User: The target is a cyclophilin-like domain-containing protein from Bacillota.

Target sequence: MRLQYRLPIQMPRALASLLQESDIVYTARDYGGFEKVGSLGHTLPAEDSRIAAEPGDVMLYQGGQIVIFYGSNTWSYTRLGRIEGYSSAELAALLGTGDMQVRLSLQED

Starting minibinder: GEKKKKKLVVQMYPLKGTEEEFLKSFENFMRSKGISEERIKRIVRKVRPYVREALKTGDYSILYRNVPKISGIEIVPGPDLVIEVIEL

Structure prediction before any mutation:
């Protein structure tokens, strides 16, 4: 048996710790015609900078909200990651309709 | 009836920090596993050039190939974030 070291990623350690304990479920709503946003229910340390967010980007806003982009906006965010494999139009179709329940979890391997 | 849902995988940005941030995290891991400070120092010295190259090129496969040979420790990818979305 061999020890395993998992490569660090940019996910805030506090978020990773929460998700290792349990999935997080929250309600997300449309905002501005370019993003789906909802409160995480926790306040996390943030490393905000001015970012031109693009379709597929997933951001942390003010340490407490998760923002999933299907359009574009430039504002102060902390980057979390990006959804790949979808066009802007596909993301808009998936994410641009009314309120949604969002479940966050970790996928390993 | 079952609500339609979509499962989206968010690819987390890979290691973006400095060479020193990576090595400090790796040292802490090795220390937590009881590896001696002397051995940690030798491992870090040998691993550093590979970390430097991986950060420079964005190609982390060099770590998967070489760090286990130096340290006996397998390198695995970090977790992705999964988003499941269900219309209300």
């Amino acid at each position: 048996m061999r020890l395993q070291y998992r490569l660090p990623i940019q996910m805030p350690r506090a978020l990773a710790s929460l998700l290792q304990e349990s999935d997080i479920v929250y309600t997300a709503r449309d905002y501005g015609g370019f993003e789906k946003v909802g409160s995480l229910g926790h306040t996390l340390p943030a490393e905000d900078s001015r970012i031109a967010a693009e379709p597929g980007d997933v951001m942390l806003y003010q340490g407490g909200q998760i923002v999933i982009f299907y359009g574009s906006n430039t504002w102060s965010y902390t980057r979390l990651g990006r959804i790949e494999g979808y066009s802007s139009a596909e993301l808009a179709a998936l994410l641009g309709t009314g309120d949604m329940q969002v479940r966050l979890s970790l996928q390993e391997d | 009836g079952e609500k339609k849902k979509k499962k989206l995988v968010v690819q987390m940005y890979p290691l973006k920090g400095t060479e020193e941030e990576f090595l400090k995290s790796f040292e802490n891991f090795m220390r937590s596993k009881g590896i001696s400070e002397e051995r940690i120092k030798r491992i870090v010295r040998k691993v550093r050039p590979y970390v430097r190259e991986a950060l420079k090129t964005g190609d982390y496969s060099i770590l998967y190939r070489n760090v286990p040979k130096i340290s006996g420790i397998e390198i695995v990818p970090g977790p992705d974030l999964v988003i499941e979305v269900i219309e209300l």

Expert: All structures here are computed, and each outcome is a model's judgment of the variant's interface, not a measurement.

User: The first step swaps in P77M and E84M. What happens?

Expert: Binder P77 grazes target R6 and L7, while binder E84 forms a backbone hydrogen bond and salt bridge with target R103. The pair is expected to hurt. No reliable pose emerges; losing the charge pair may contribute.

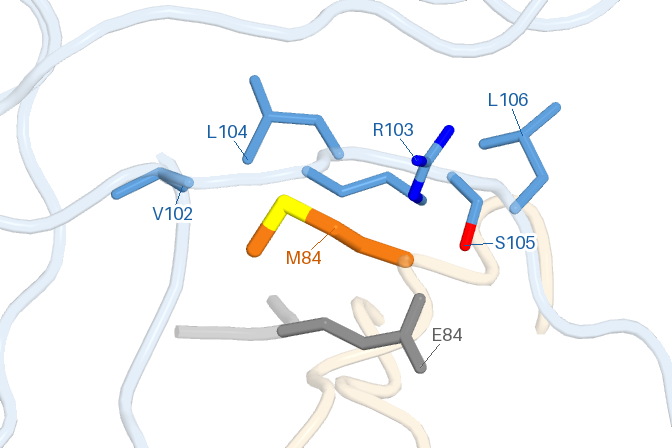
E84M near target R103 and L104, with the old side chain gray, the new one orange and target residues blue. These views use one predicted model apiece and draw its polar contacts as dashes; only those that persist from model to model count as bonds in the text.

User: What about L81S and V82T?

Expert: Binder L81 rests on target M11 and L104; V82 pairs backbones with target S105 and touches Q107. Computed binding goes down. The placement is uncertain, but polar side chains probably suit this greasy patch poorly.

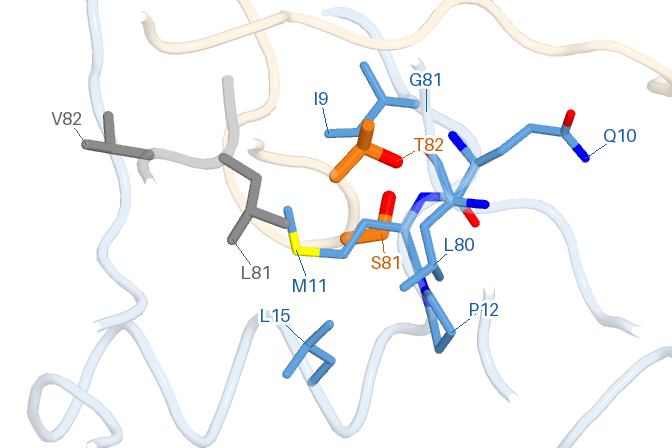
L81S and V82T near target M11, L15 and L80.

User: And M12P, S25E and I75M?

Expert: M12 touches target I9, M11 and L80, S25 hydrogen-bonds to target Y5, and I75 lies against target Y5 and L7. The swaps are predicted to be tolerated, leaving the parent sequence in place. Binder P12 touches target Q10, E25 loses the hydrogen bond, and M75 keeps both partners.

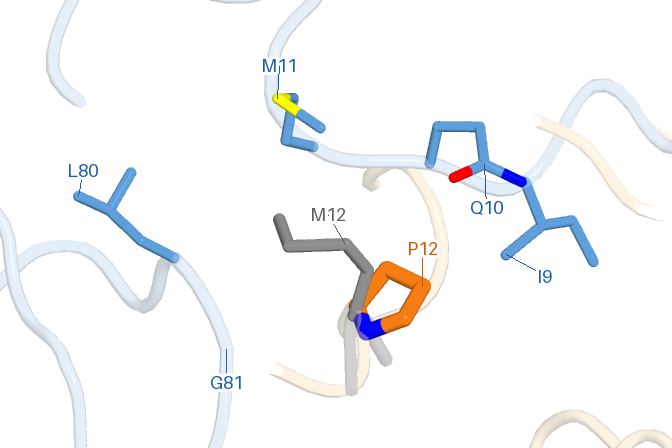
M12P beside target I9, Q10 and M11.

User: How do F22D, E74S and L88I fare?

Expert: F22 covers target Y5 and L7, and L88 skims target D99 to Q101. E74 salt-bridges target R2 and pairs backbones with L3 and Y5. The set is predicted to be damaging. Without a dependable pose, one can only suspect the lost ring and salt bridge.

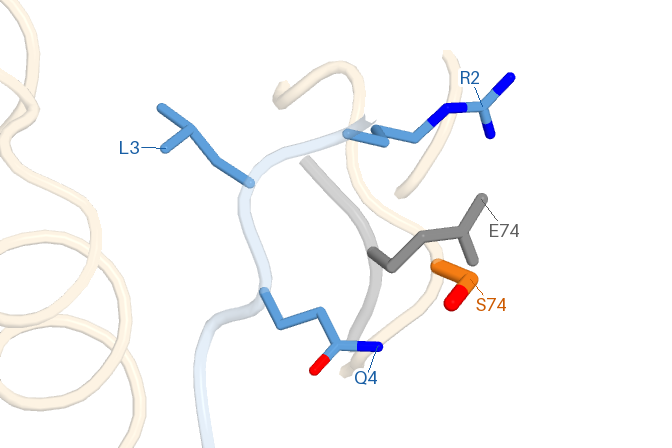
E74S near target R2, L3 and Q4.

User: What do K16A, F29Y and L81F do?

Expert: K16 brushes target Q10, F29 meets target Q4 and Y5, and L81 contacts target M11 and L104. Together the swaps are expected to hurt. The complex is again uncertain, though a ring may fit position 81 badly.

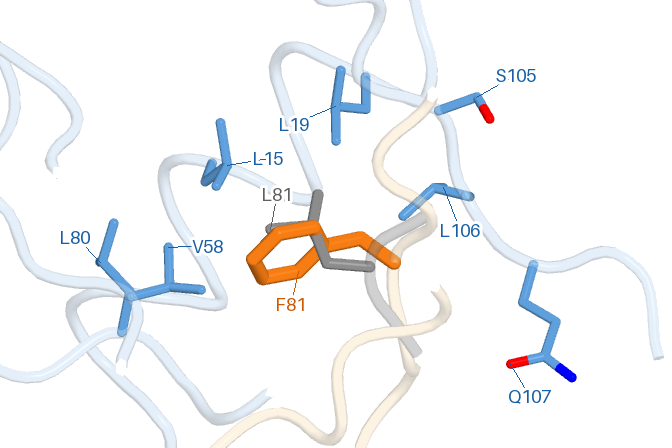
L81F among target L15, L19, V58 and L80.

User: What about V10I with E74N?

Expert: V10 sits against target V58, G81 and R82, and E74 holds target R2. Computed binding stays level, so neither is kept. The binder docks differently, with I10 on target L104 and N74 lacking a steady partner, which says little about the original site.

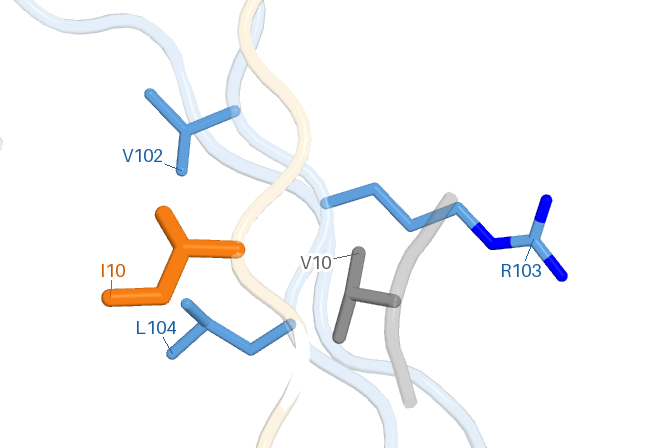
V10I near target V102, R103 and L104.

User: And E74D, P79L and I86M?

Expert: Besides E74's bridge to target R2, P79 touches target I9 and L106, and I86 pairs backbones with target Q101. Little change is predicted, and the parent sequence stays. The pose differs here too: binder L79 meets target L94, while D74 and M86 make no lasting contact.

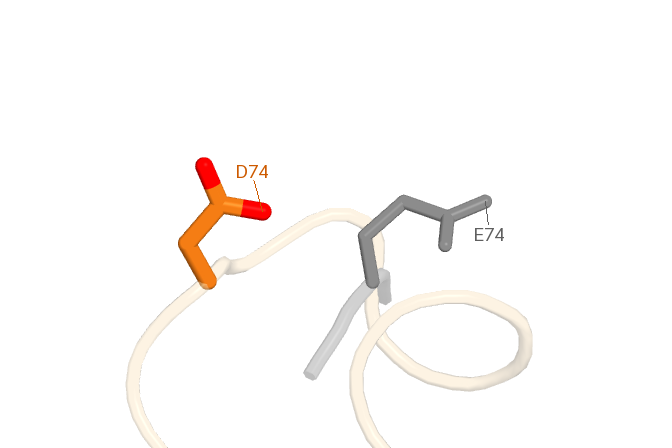
E74D, with no target residue close enough to draw.

User: What comes of Q11K, M12P and D80K?

Expert: Q11 pairs backbones with target R82 and touches target E84, M12 contacts target I9, M11 and L80, and D80 pairs backbones with target Q107. Computed binding goes up, and this becomes the parent sequence. Both backbone pairings survive, and binder P12 touches target I9. Binder K11 now salt-bridges target E84, and K80 bridges target D109. Matching those acids plausibly explains the gain, though no swap is tested alone.

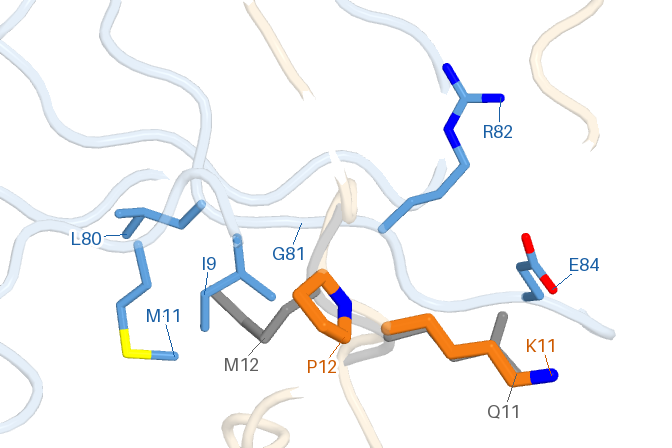
Q11K and M12P near target I9, R82 and E84.

User: How about P12Y, F29W and E84L?

Expert: P12 touches target I9, F29 meets target Q4 and Y5, and binder E84 bridges target R103. The combination is predicted to be damaging. The pose shifts: Y12 moves to target R82, W29 adds target L3, and L84 lands on target L104. Binder E84 may have helped keep the strands aligned.

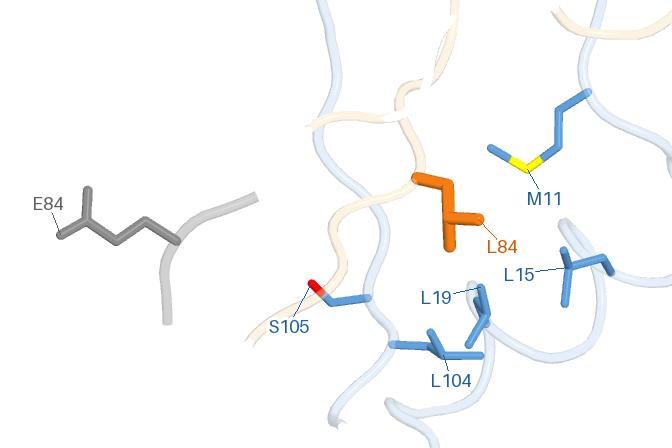
E84L near target M11, L15 and L104.

User: And L8E with P12A?

Expert: Binder L8 leans on target I83 and Y86, and P12 on target I9. These swaps are expected to hurt. E8 hydrogen-bonds to target Y86 and touches L94, A12 meets target R82, and binder V10 loses its packing. The polar bond probably cannot replace the hydrophobic fit.

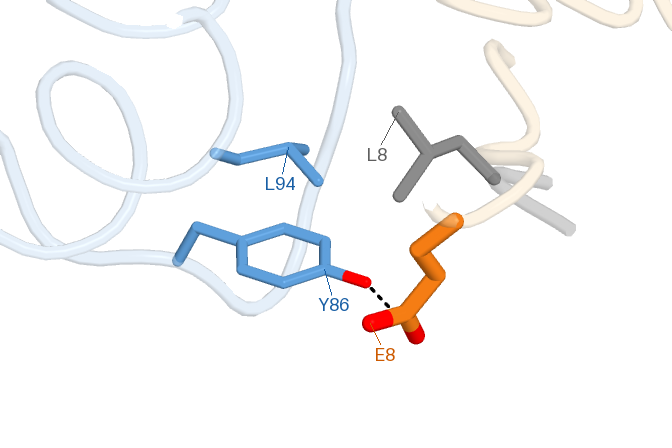
L8E beside target Y86 and L94.

User: What happens with F29V, E74I and V76Q?

Expert: F29 touches target Q4 and Y5, E74 target R2, and V76 target Q4 and R6. Computed binding falls. Backbone pairing persists and I74 touches target R2 and Q4, but V29 loses Q4 and Q76 loses R6. Thinner side-chain packing may be responsible.

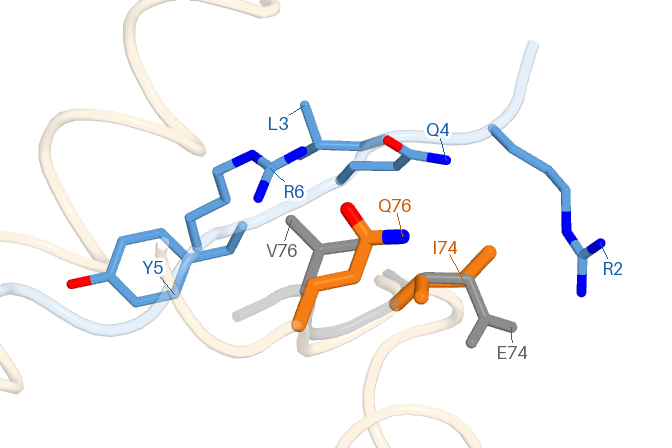
E74I and V76Q along target R2 to R6.

User: What about G17M and I75M?

Expert: G17 has no stable contact, and I75 lies on target Y5 and L7. The pair is expected to help greatly and joins the parent sequence. M75 keeps those partners, while M17 and binder L15 pack against target P8. Binder Y13 and P14 gain hydrogen bonds to target R79 and Q10, respectively. M17 may settle this loop, although its effect is not isolated.

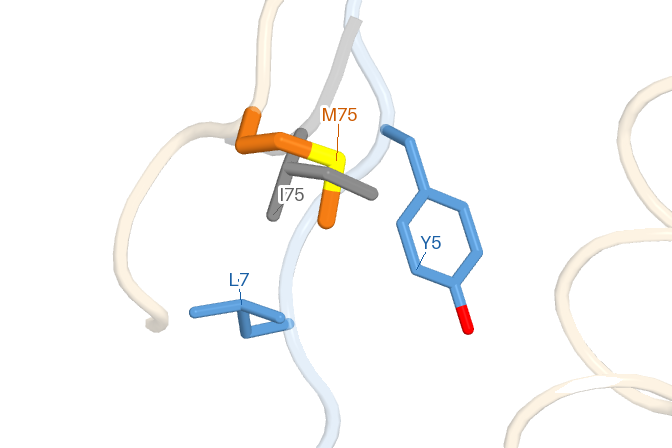
I75M against target Y5 and L7.

User: And K33Y with P68W?

Expert: K33 touches target L3, while P68 has no regular partner. The prediction is that they hurt. Y33 still meets target L3 and W68 gains nothing. Binder L15 loses its backbone bond to target P8, but the contacts do not show why.

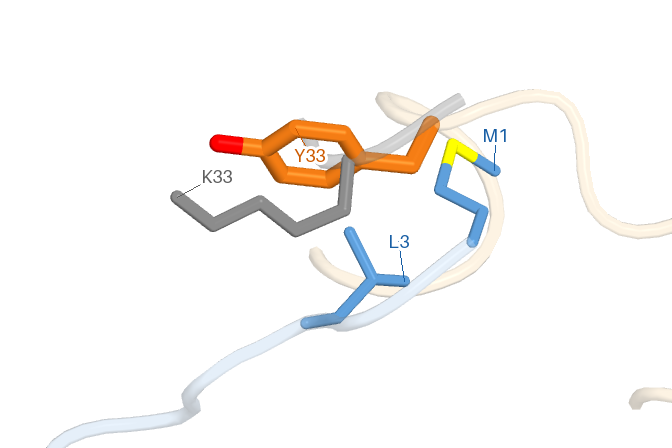
K33Y beside target M1 and L3.

User: How do P14I, L15V and Y64E fare?

Expert: P14 makes a backbone hydrogen bond to target Q10, binder L15 grips target P8 through Q10, and Y64 touches target L7. The trio is predicted to be advantageous and is carried forward. I14 and V15 preserve their contacts, E64 lets go, and binder F22 gains target P8. Branched side chains may favor an extended backbone here, but the contacts leave the gain largely unexplained.

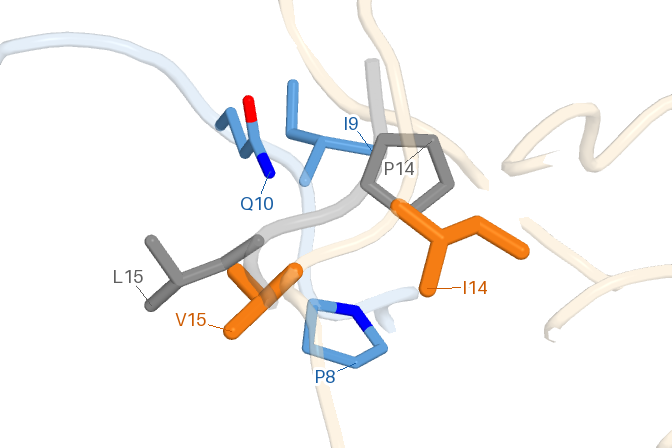
P14I and L15V along target P8, I9 and Q10.

User: What about I35L, P77V and L81I?

Expert: I35 grazes target L3, P77 skims target L7, I9 and D109, and L81 nestles among target M11, L15, L80 and L104. Computed binding drops. L35 changes little and V77 packs against target L7, but I81 keeps only M11. Leucine's shape seems to fill this pocket best.

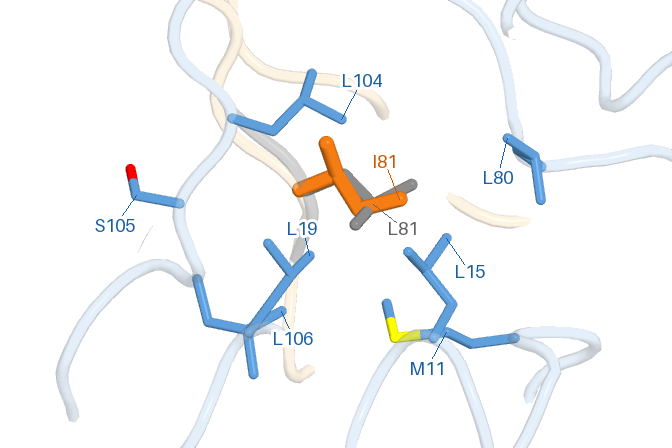
L81I among target M11, L15, L80 and L104.

User: And V9W, M75Y and E84L?

Expert: V9 brushes target R82, I83 and Q107, M75 covers target Y5 and L7, and binder E84 bridges target R103. This set is predicted to be very damaging. Y75 keeps its partners, W9 meets target Q107, and L84 again slips to target L104 as the pose shifts. Binder K11 also loses its salt bridge, so poorer charge pairing is a likely factor.

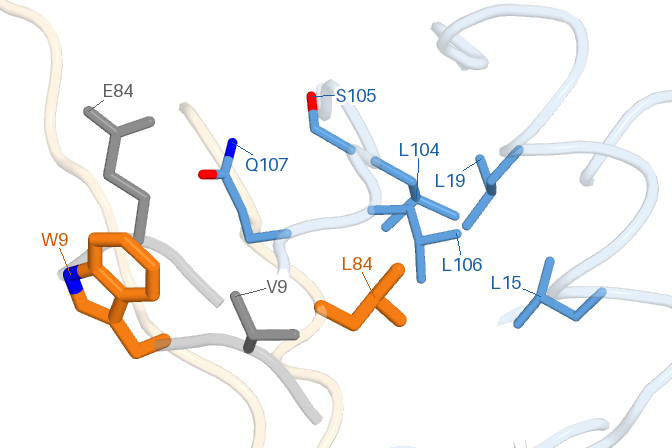
E84L and V9W near target L104 to Q107.

User: What do F22I, I86Q and L88I do?

Expert: F22 covers target L7 and P8, I86 packs against target Q101 and R103, and L88 against target M100 and Q101. Computed binding falls sharply. I88 adds target T27 and D99, but I22 only grazes target Y5 and Q86 keeps just its backbone bond. Binder Y13 and I14 also lose their bonds to target Q10. These losses probably outweigh the gains at the tail.

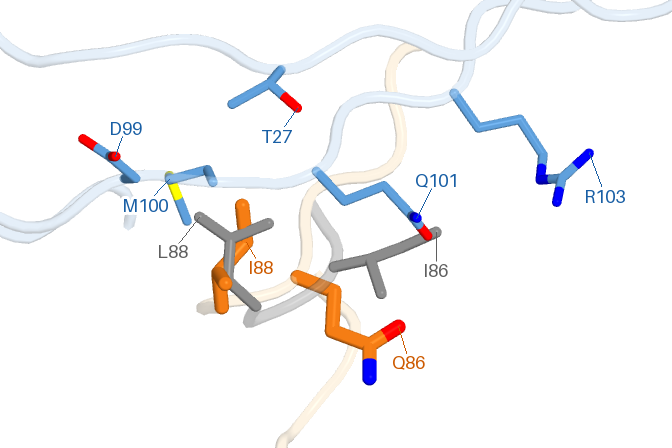
I86Q and L88I near target T27, D99, Q101 and R103.

User: And K80R with V85L?

Expert: K80 pairs backbones with target Q107, its salt bridge absent in this parent sequence, and V85 touches target L95 and M100. The swaps are predicted to be tolerated but are not kept. R80 bridges target D109 and L85 adds target L94, with no clear benefit.

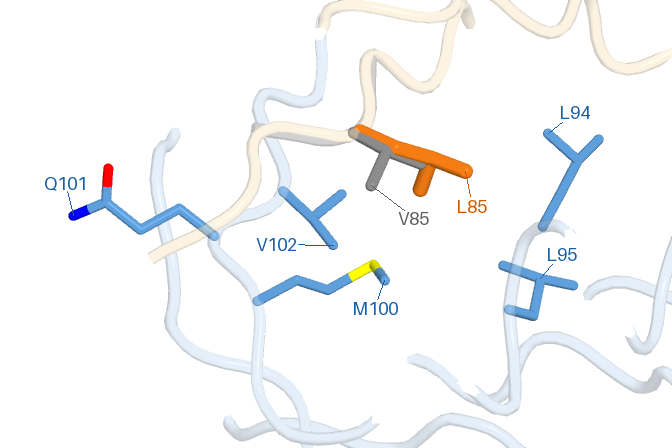
V85L beside target L94, L95 and M100.

User: Which design is best overall, and what does this target want?

Expert: The best carries Q11K, M12P, P14I, L15V, G17M, Y64E, I75M and D80K. Its predicted binding is far above the start's, with a confidently modelled interface.

Final sequence: GEKKKKKLVVKPYIVKMTEEEFLKSFENFMRSKGISEERIKRIVRKVRPYVREALKTGDYSILERNVPKISGIEMVPGPKLVIEVIEL

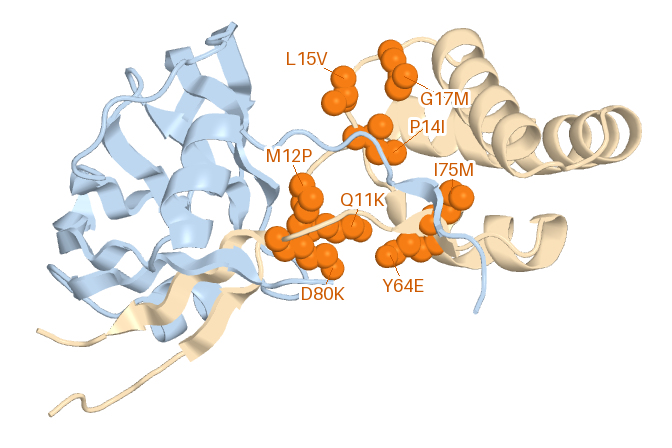
The final complex, with the target pale blue, the binder pale orange and changed side chains as orange spheres.

The predictions favor backbone pairing along three stretches: binder 74 to 76 with target L3 to L7, binder 80 to 86 with target Q101 to Q107, and binder 11 to 15 with target R82, Q10 and P8.

Around these, they favor hydrophobic binder side chains: L81 in the pocket by target M11 and L104, L8 against target I83 and Y86, F22, F29 and M75 along target Y5 to P8, and M17 on target P8. For charges, they favor binder E84 opposite target R103, K11 opposite target E84, and lysine or arginine at 80 near target D109.

They disfavor variants that strip the acid from binder 84, reshape L81, replace F22 or F29, or put an acid at 8. Since swaps always come in groups, each single-position preference remains an inference.